# Reading the interface between a minibinder and a ribbon-helix-helix protein

We begin with a helical minibinder of 70 residues that lays its first and third helices against a mostly helical patch of its target, a ribbon-helix-helix domain-containing protein from Alphaproteobacteria.

Here is the starting design: SPSKKDIEKVLELYDAIQKAISKKDYEKAKEALEKFIKENPKIARDFALLMLALALLIQALLEEERAANQ

And here is the target: MTGARPVKRSLTLRGHRTSVSLEDAFWQAFREIAEEKSMAINVLAAEIDAGRGVETGLATAIRLYVLAHYRDRMLQKE

Backbone model:
């Protein structure tokens, strides 16, 4: 599956460059969520980073955020 | 358009996977997803992006667990 491999994505968090390795499915969903919220993607990523536990890497925190968003969307459609 | 019954099945899958993940039982999460896809192939196709996202999350969690146990 061509979108299944994680790809390194550049982010700037509070003025500091970093990167996350995310699959295209998660990266595209994350961009769409930021657009829906009228937020810059770096701002949304920084909020997720600030709220994650020390045991959870940023890439996994973003994956969990995307999946929680999908679940919330399904509950609203019931 | 997916039916209300199909959405309920997908939400049940999501909740089962989240419960397994909360217990750090990532193999159980993987098994639940695989069983769902095998038993509900039409629903899995209708929700293909969600199925892929769940599979990729579980794979990433399994890989992180393996690295942490080194």
């Amino acid at each position: 599956m061509t979108g299944a491999r994680p790809v390194k994505r550049s982010l700037t968090l509070r003025g500091h460059r970093t990167s996350v390795s995310l699959e295209d499915a998660f990266w595209q969903a994350f961009r769409e969520i930021a657009e829906e919220k009228s937020m810059a993607i770096n701002v949304l990523a920084a909020e997720i980073d600030a709220g994650r536990g020390v045991e959870t890497g940023l890439a996994t925190a973003i994956r969990l955020y995307v999946l929680a968003h999908y679940r919330d969307r399904m509950l609203q459609k019931e | 358009s997916p039916s209300k019954k199909d959405i309920e099945k997908v939400l049940e899958l999501y909740d089962a996977i989240q419960k397994a993940i909360s217990k750090k039982d990532y193999e159980k999460a993987k098994e639940a997803l695989e069983k769902f896809i095998k038993e509900n192939p039409k629903i899995a196709r209708d929700f293909a992006l969600l199925m892929l996202a769940l599979a990729l999350l579980i794979q990433a969690l399994l890989e992180e667990e393996r690295a942490a146990n080194q």

The structures and effects on binding are all computed, not measured, and reflect how a structure prediction model judges the interface.

On the binder's helix 1, V10 and L11 rest against target M74, with L11 also reaching target L75. Binder Y14 lies on target L67 and R71, and binder D15 forms a salt bridge with that arginine.

On helix 3, binder F47 and L50 meet target M74, while binder A53, L54 and L57 gather around target L67. Binder L56 faces target A4, E23 and F26. Farther along, binder A60 touches target R63, and binder E64 hydrogen-bonds to target T60.

Every substitution is in the binder, and each variant is compared with the best design so far, which I'll call the working design.

## Around target L67 and M74

Here's my read on Y14E: probably a large loss in predicted affinity. The tyrosine on helix 1 lies across target L67 and R71, and with glutamate there the model cannot place the binder reliably. You might expect glutamate to pair with the arginine, but that possibility apparently doesn't make up for removing a broad ring from a nonpolar surface.

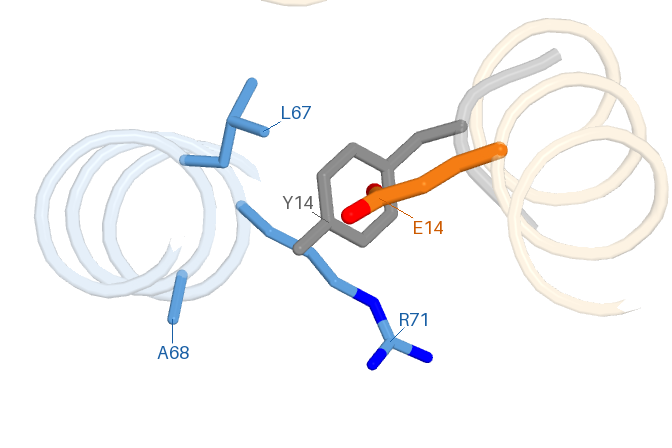
Binder Y14E beside target L67, A68 and R71, with the old side chain in gray, the new one in orange and the target's residues in blue. The close-ups each come from a single predicted structure, whose polar contacts are dashed; some don't hold up in repeat predictions, and the text doesn't count them.

Grafting V10Y and L54V onto the working design greatly loosens its predicted grip. Binder V10 touches target M74 and binder L54 touches target L67, but the variant has no dependable docked position. One side chain grows and the other shrinks, so crowding or a gap could be responsible, and this pair cannot tell us which.

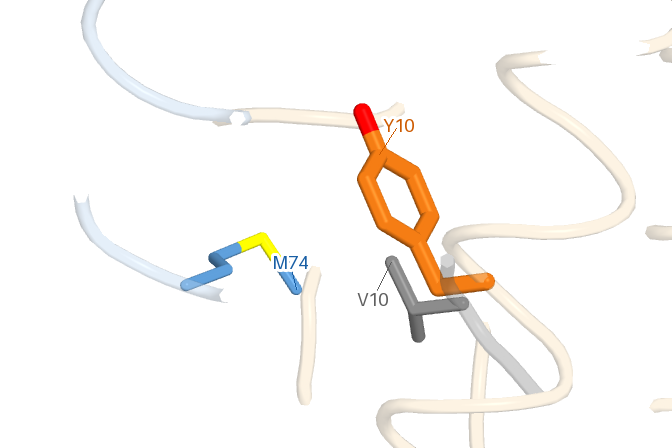
Binder V10Y next to target M74.

When L54K is introduced, the modelled complex is far weaker. The leucine on helix 3 sits against target L67, and with lysine the binder's placement becomes uncertain. I infer that a charged group is costly in this oily spot, where it would have to shed water.

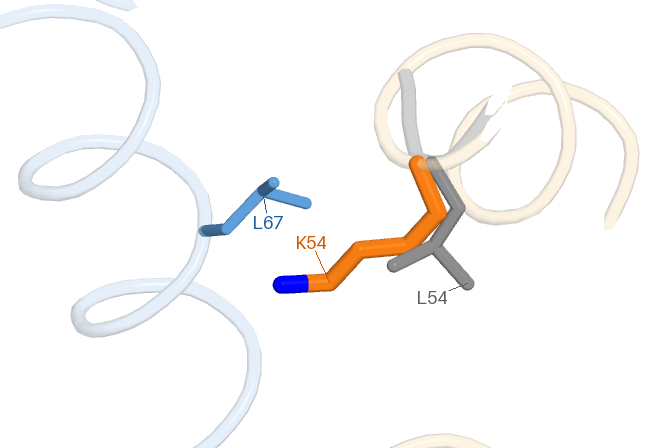
Binder L54K near target L67, with the variant laid onto the earlier design's pose.

## Helix 3 against target F26 and L64

The predicted binding verdict on L56Q is much worse. The leucine nestles among target A4, E23 and F26, whereas the glutamine variant yields no trustworthy arrangement. The side chains are similar in size, which suggests that a polar amide is a poor partner for the phenylalanine ring.

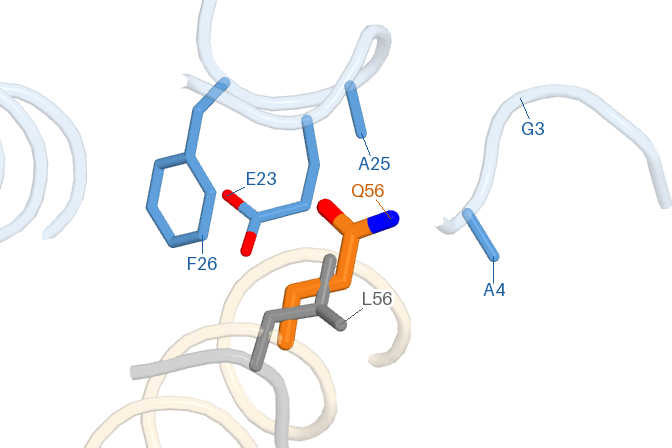
Binder L56Q among target G3, A4, E23, A25 and F26.

Against the working design, L57V is expected to lose heavily on binding. Binder L57 spans target R63, L64 and L67, and with valine the model no longer settles on a complex. Valine is shorter and branches close to the backbone, so it may both fall short and suit the helix less well.

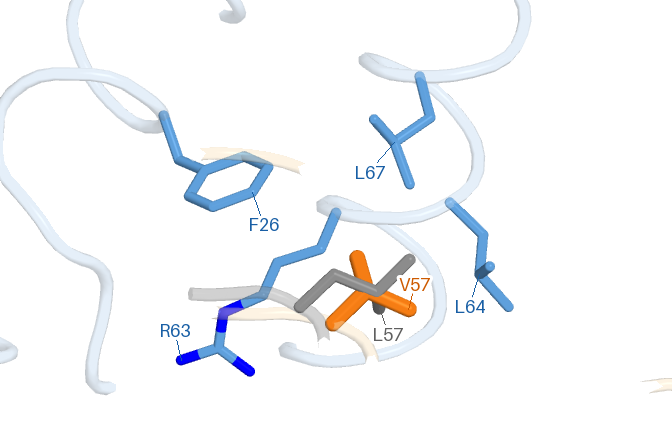
Binder L57V facing target F26, R63, L64 and L67.

My read on L57A is a steep drop in predicted affinity, again with no reliable placement. Alanine is very comfortable in a helix, so helix stability alone is unlikely to explain this position. More probably, a methyl group cannot replace the leucine's packing against target R63, L64 and L67.

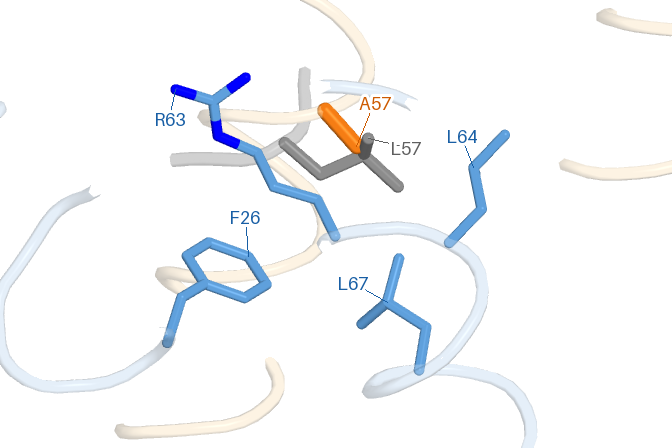
Binder L57A with target F26, R63, L64 and L67.

Putting L57M into the working design sharply loosens its computed grip. Methionine is nonpolar and long enough to reach the leucine's partners, yet the binder's position is once more unresolved. The site appears to care about leucine's branched shape as well as its greasiness. Our working design is still the starting one.

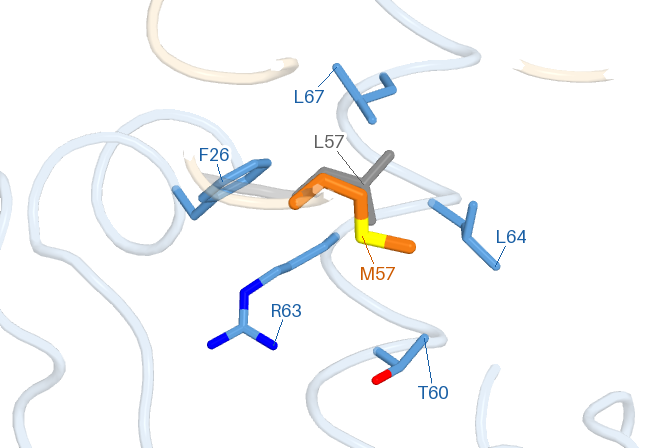
Binder L57M alongside target F26, T60, R63, L64 and L67.

## The polar edges at target E78 and T60

When E8R is introduced, the complex is predicted to be tighter. The glutamate on helix 1 has no lasting contact with the target, while the arginine forms a salt bridge with target E78. A long, positive side chain seems to turn an idle position into a useful one. We carry E8R forward.

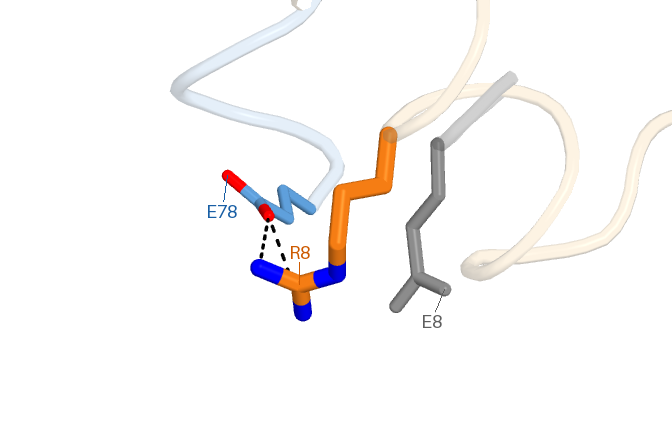
Binder E8R beside target E78.

For E64R, the computed verdict is greatly worsened binding. The glutamate on helix 3 hydrogen-bonds to target T60, and the arginine variant cannot be docked with any assurance. Arginine cannot accept a hydrogen bond as glutamate does, and it may also be repelled by nearby target R63. The same charge swap can mean very different things in different surroundings.

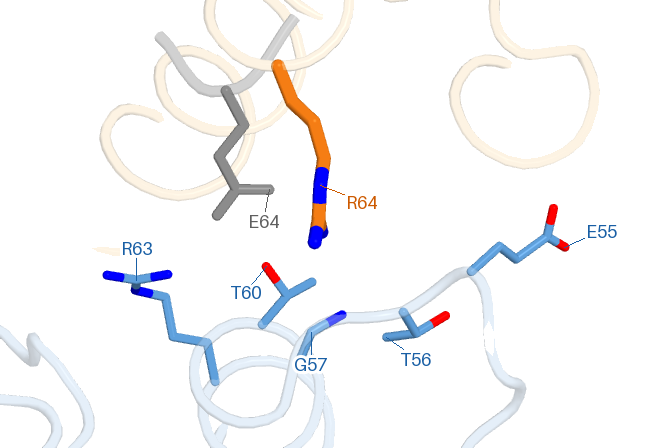
Binder E64R near target E55, T56, G57, T60 and R63.

## The packing faces of helices 1 and 3

Against the working design, L56I likely loses on predicted binding. Isoleucine touches the same target residues as leucine, A4, E23 and F26, so the contacts don't explain the loss. Its branch near the backbone may simply fit less comfortably.

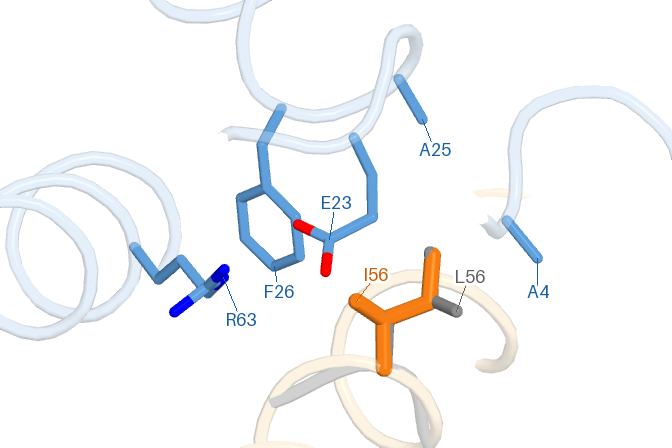
Binder L56I among target A4, E23, A25, F26 and R63.

Here's my read on L11N with L56P: probably a large loss in computed affinity. Binder L11 covers target M74 and L75, and binder L56 covers the patch around target F26, but the variant gives no credible complex. Asparagine puts a polar group on a nonpolar surface, and proline tends to break a helix. Either could do the damage.

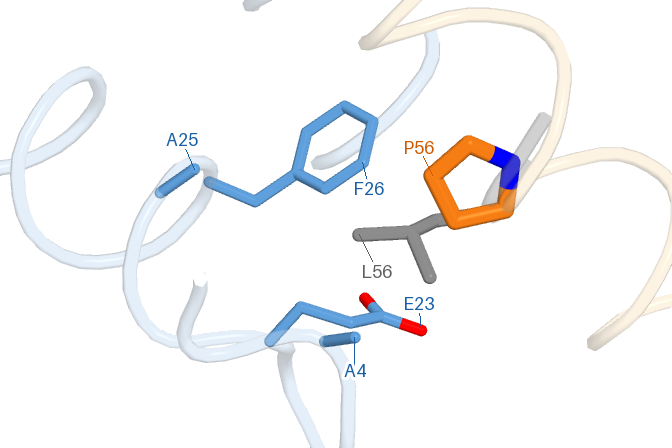
Binder L56P with target A4, E23, A25 and F26.

Grafting Y14Q and L57I onto the working design leaves its modelled grip far looser. Both original residues touch target L67, and after the swap the binder has no clear seat. Blame can't be divided here, though the result agrees with the earlier losses at each position.

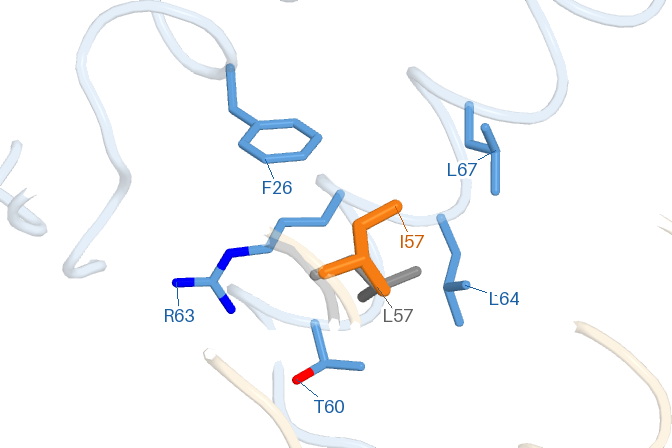
Binder L57I facing target F26, T60, R63, L64 and L67.

## Along the target helix from L64 to M74

When Q18M is introduced, the predicted complex is much tighter. The glutamine on helix 1 only grazes target L64, whereas methionine settles against both L64 and L67 of the target. Elsewhere, binder I7 now meets target K77, and binder Y14 gains a hydrogen bond to the backbone of target L67. My inference is that a long nonpolar side chain extends the hydrophobic interface and helps seat the whole helix. Q18M joins E8R in the working design.

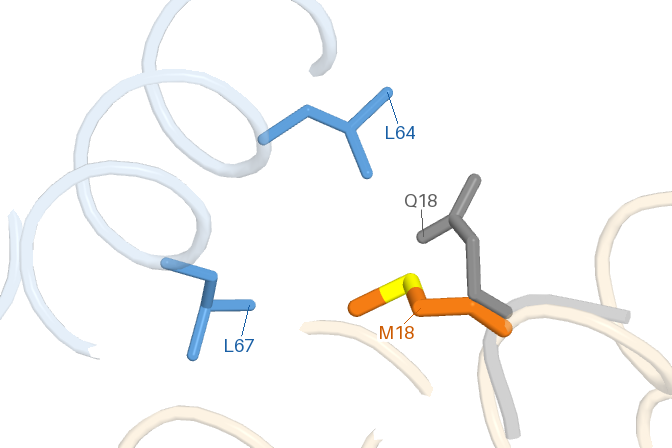
Binder Q18M beside target L64 and L67.

The verdict on M18V is far worse predicted binding. Methionine reaches target L64 and L67, but valine keeps no consistent contact. Binder I7 also leaves target K77, binder R8 loses its salt bridge, and binder Y14 loses its hydrogen bond to target L67. Taking glutamine and valine together, this position seems to need both reach and nonpolar character.

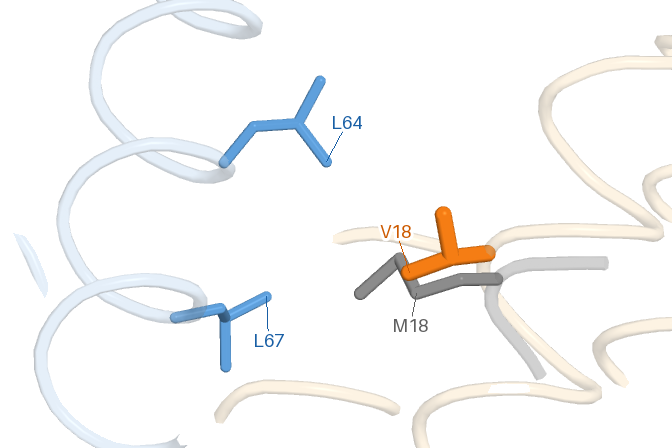
Binder M18V with target L64 and L67.

Against the working design, V10Y alone likely ties on predicted binding. Tyrosine rests on target M74 just as valine does. Binder L11 shifts from target M74 to R71, and binder Y14 gives up its hydrogen bonds to the backbone of target L67 and A68. The tie casts suspicion on L54V in the earlier pair, although the working design has changed since then. We keep valine.

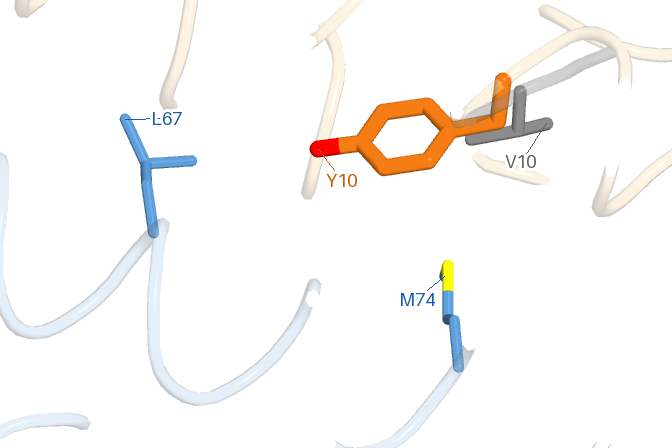
Binder V10Y near target L67 and M74.

My read on Y14W with L56T is a large fall in expected affinity. Tryptophan still covers target L67 and R71 and touches target A68, but lacks the tyrosine's hydrogen bonds to the backbone. Threonine keeps target E23 and F26 and loses target A4. The salt bridges from binder R8 and D15 also go, along with binder I7's contact with target K77. Helix 1 may be sitting differently, but we can't assign that to either substitution.

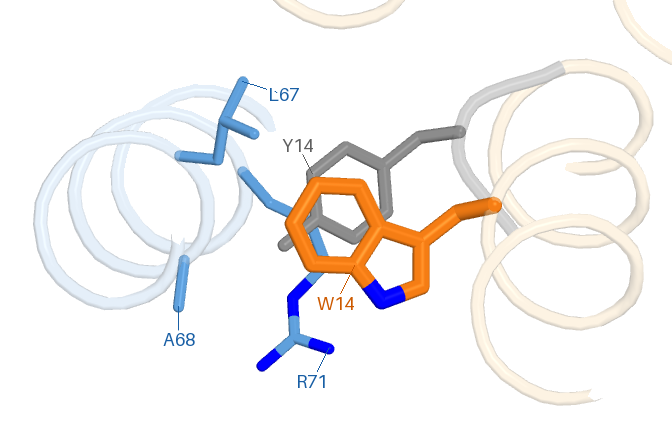
Binder Y14W against target L67, A68 and R71.

## Helix 3 against target L67 and Y70

Adding L54R to the working design is predicted to loosen its grip severely. The leucine leans on target L67, and with arginine no convincing bound arrangement emerges. As with lysine, the likely trouble is a charge in the middle of nonpolar packing.

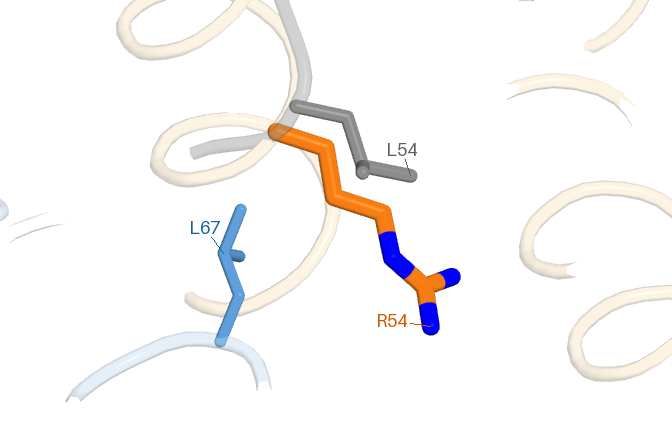
Binder L54R next to target L67.

When L50F and A53L are introduced together, the modelled complex is tighter. Phenylalanine keeps the contacts with target Y70 and M74 and adds target L67. Leucine keeps the alanine's partners, target F26 and L67, and reaches target A25 and Y70 too. Binder L11 picks up target R71, while binder Y14 loses its backbone hydrogen bonds and binder D15 its salt bridge. Fuller packing seems to outweigh those polar losses, though neither substitution can take the credit alone. Both are kept.

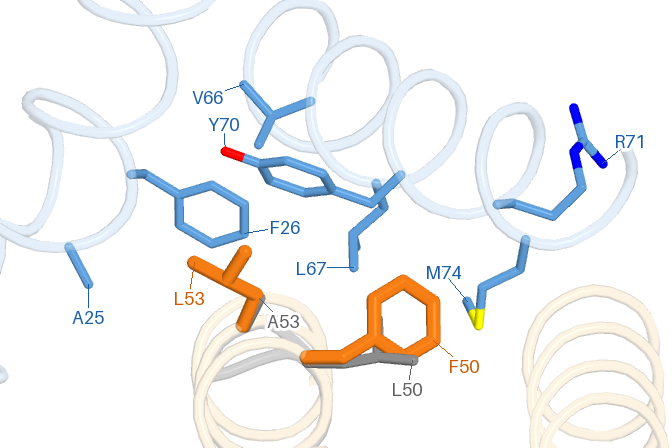
Binder A53L and L50F among target A25, F26, V66, L67, Y70, R71 and M74.

## What this target wants from a binder

The best design overall carries E8R, Q18M, L50F and A53L. Its interface is modelled with confidence, and it is predicted to bind far better than the starting design.

Here is its sequence: SPSKKDIRKVLELYDAIMKAISKKDYEKAKEALEKFIKENPKIARDFALFMLLLALLIQALLEEERAANQ

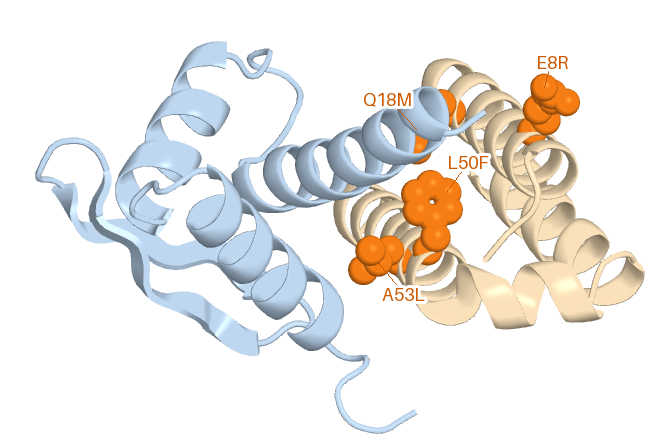
The whole final complex, with the target in pale blue, the binder in pale orange and the side chains that differ from the start as orange spheres.

The predictions favor a continuous nonpolar face centered on target L67 and extending to target F26, L64, Y70 and M74. On the binder's helix 1, that means tyrosine at 14 and a long nonpolar side chain, methionine, at 18. Binder position 10 accepts valine or tyrosine, at least with R8 and M18 present. On helix 3, they favor leucines at 54, 56 and 57, with the larger pair F50 and L53 beside them.

At the edges, the predictions favor binder E64 opposite target T60, and binder R8 near target E78, although in the final model that arginine contact is packing rather than a salt bridge.

They argue against positive charge at binder positions 54 and 64, glutamate at 14, glutamine at 56 and a short side chain at 18. Even gentle-looking swaps, such as isoleucine at 56 or methionine at 57, cost predicted affinity, so shape appears to matter here along with hydrophobicity.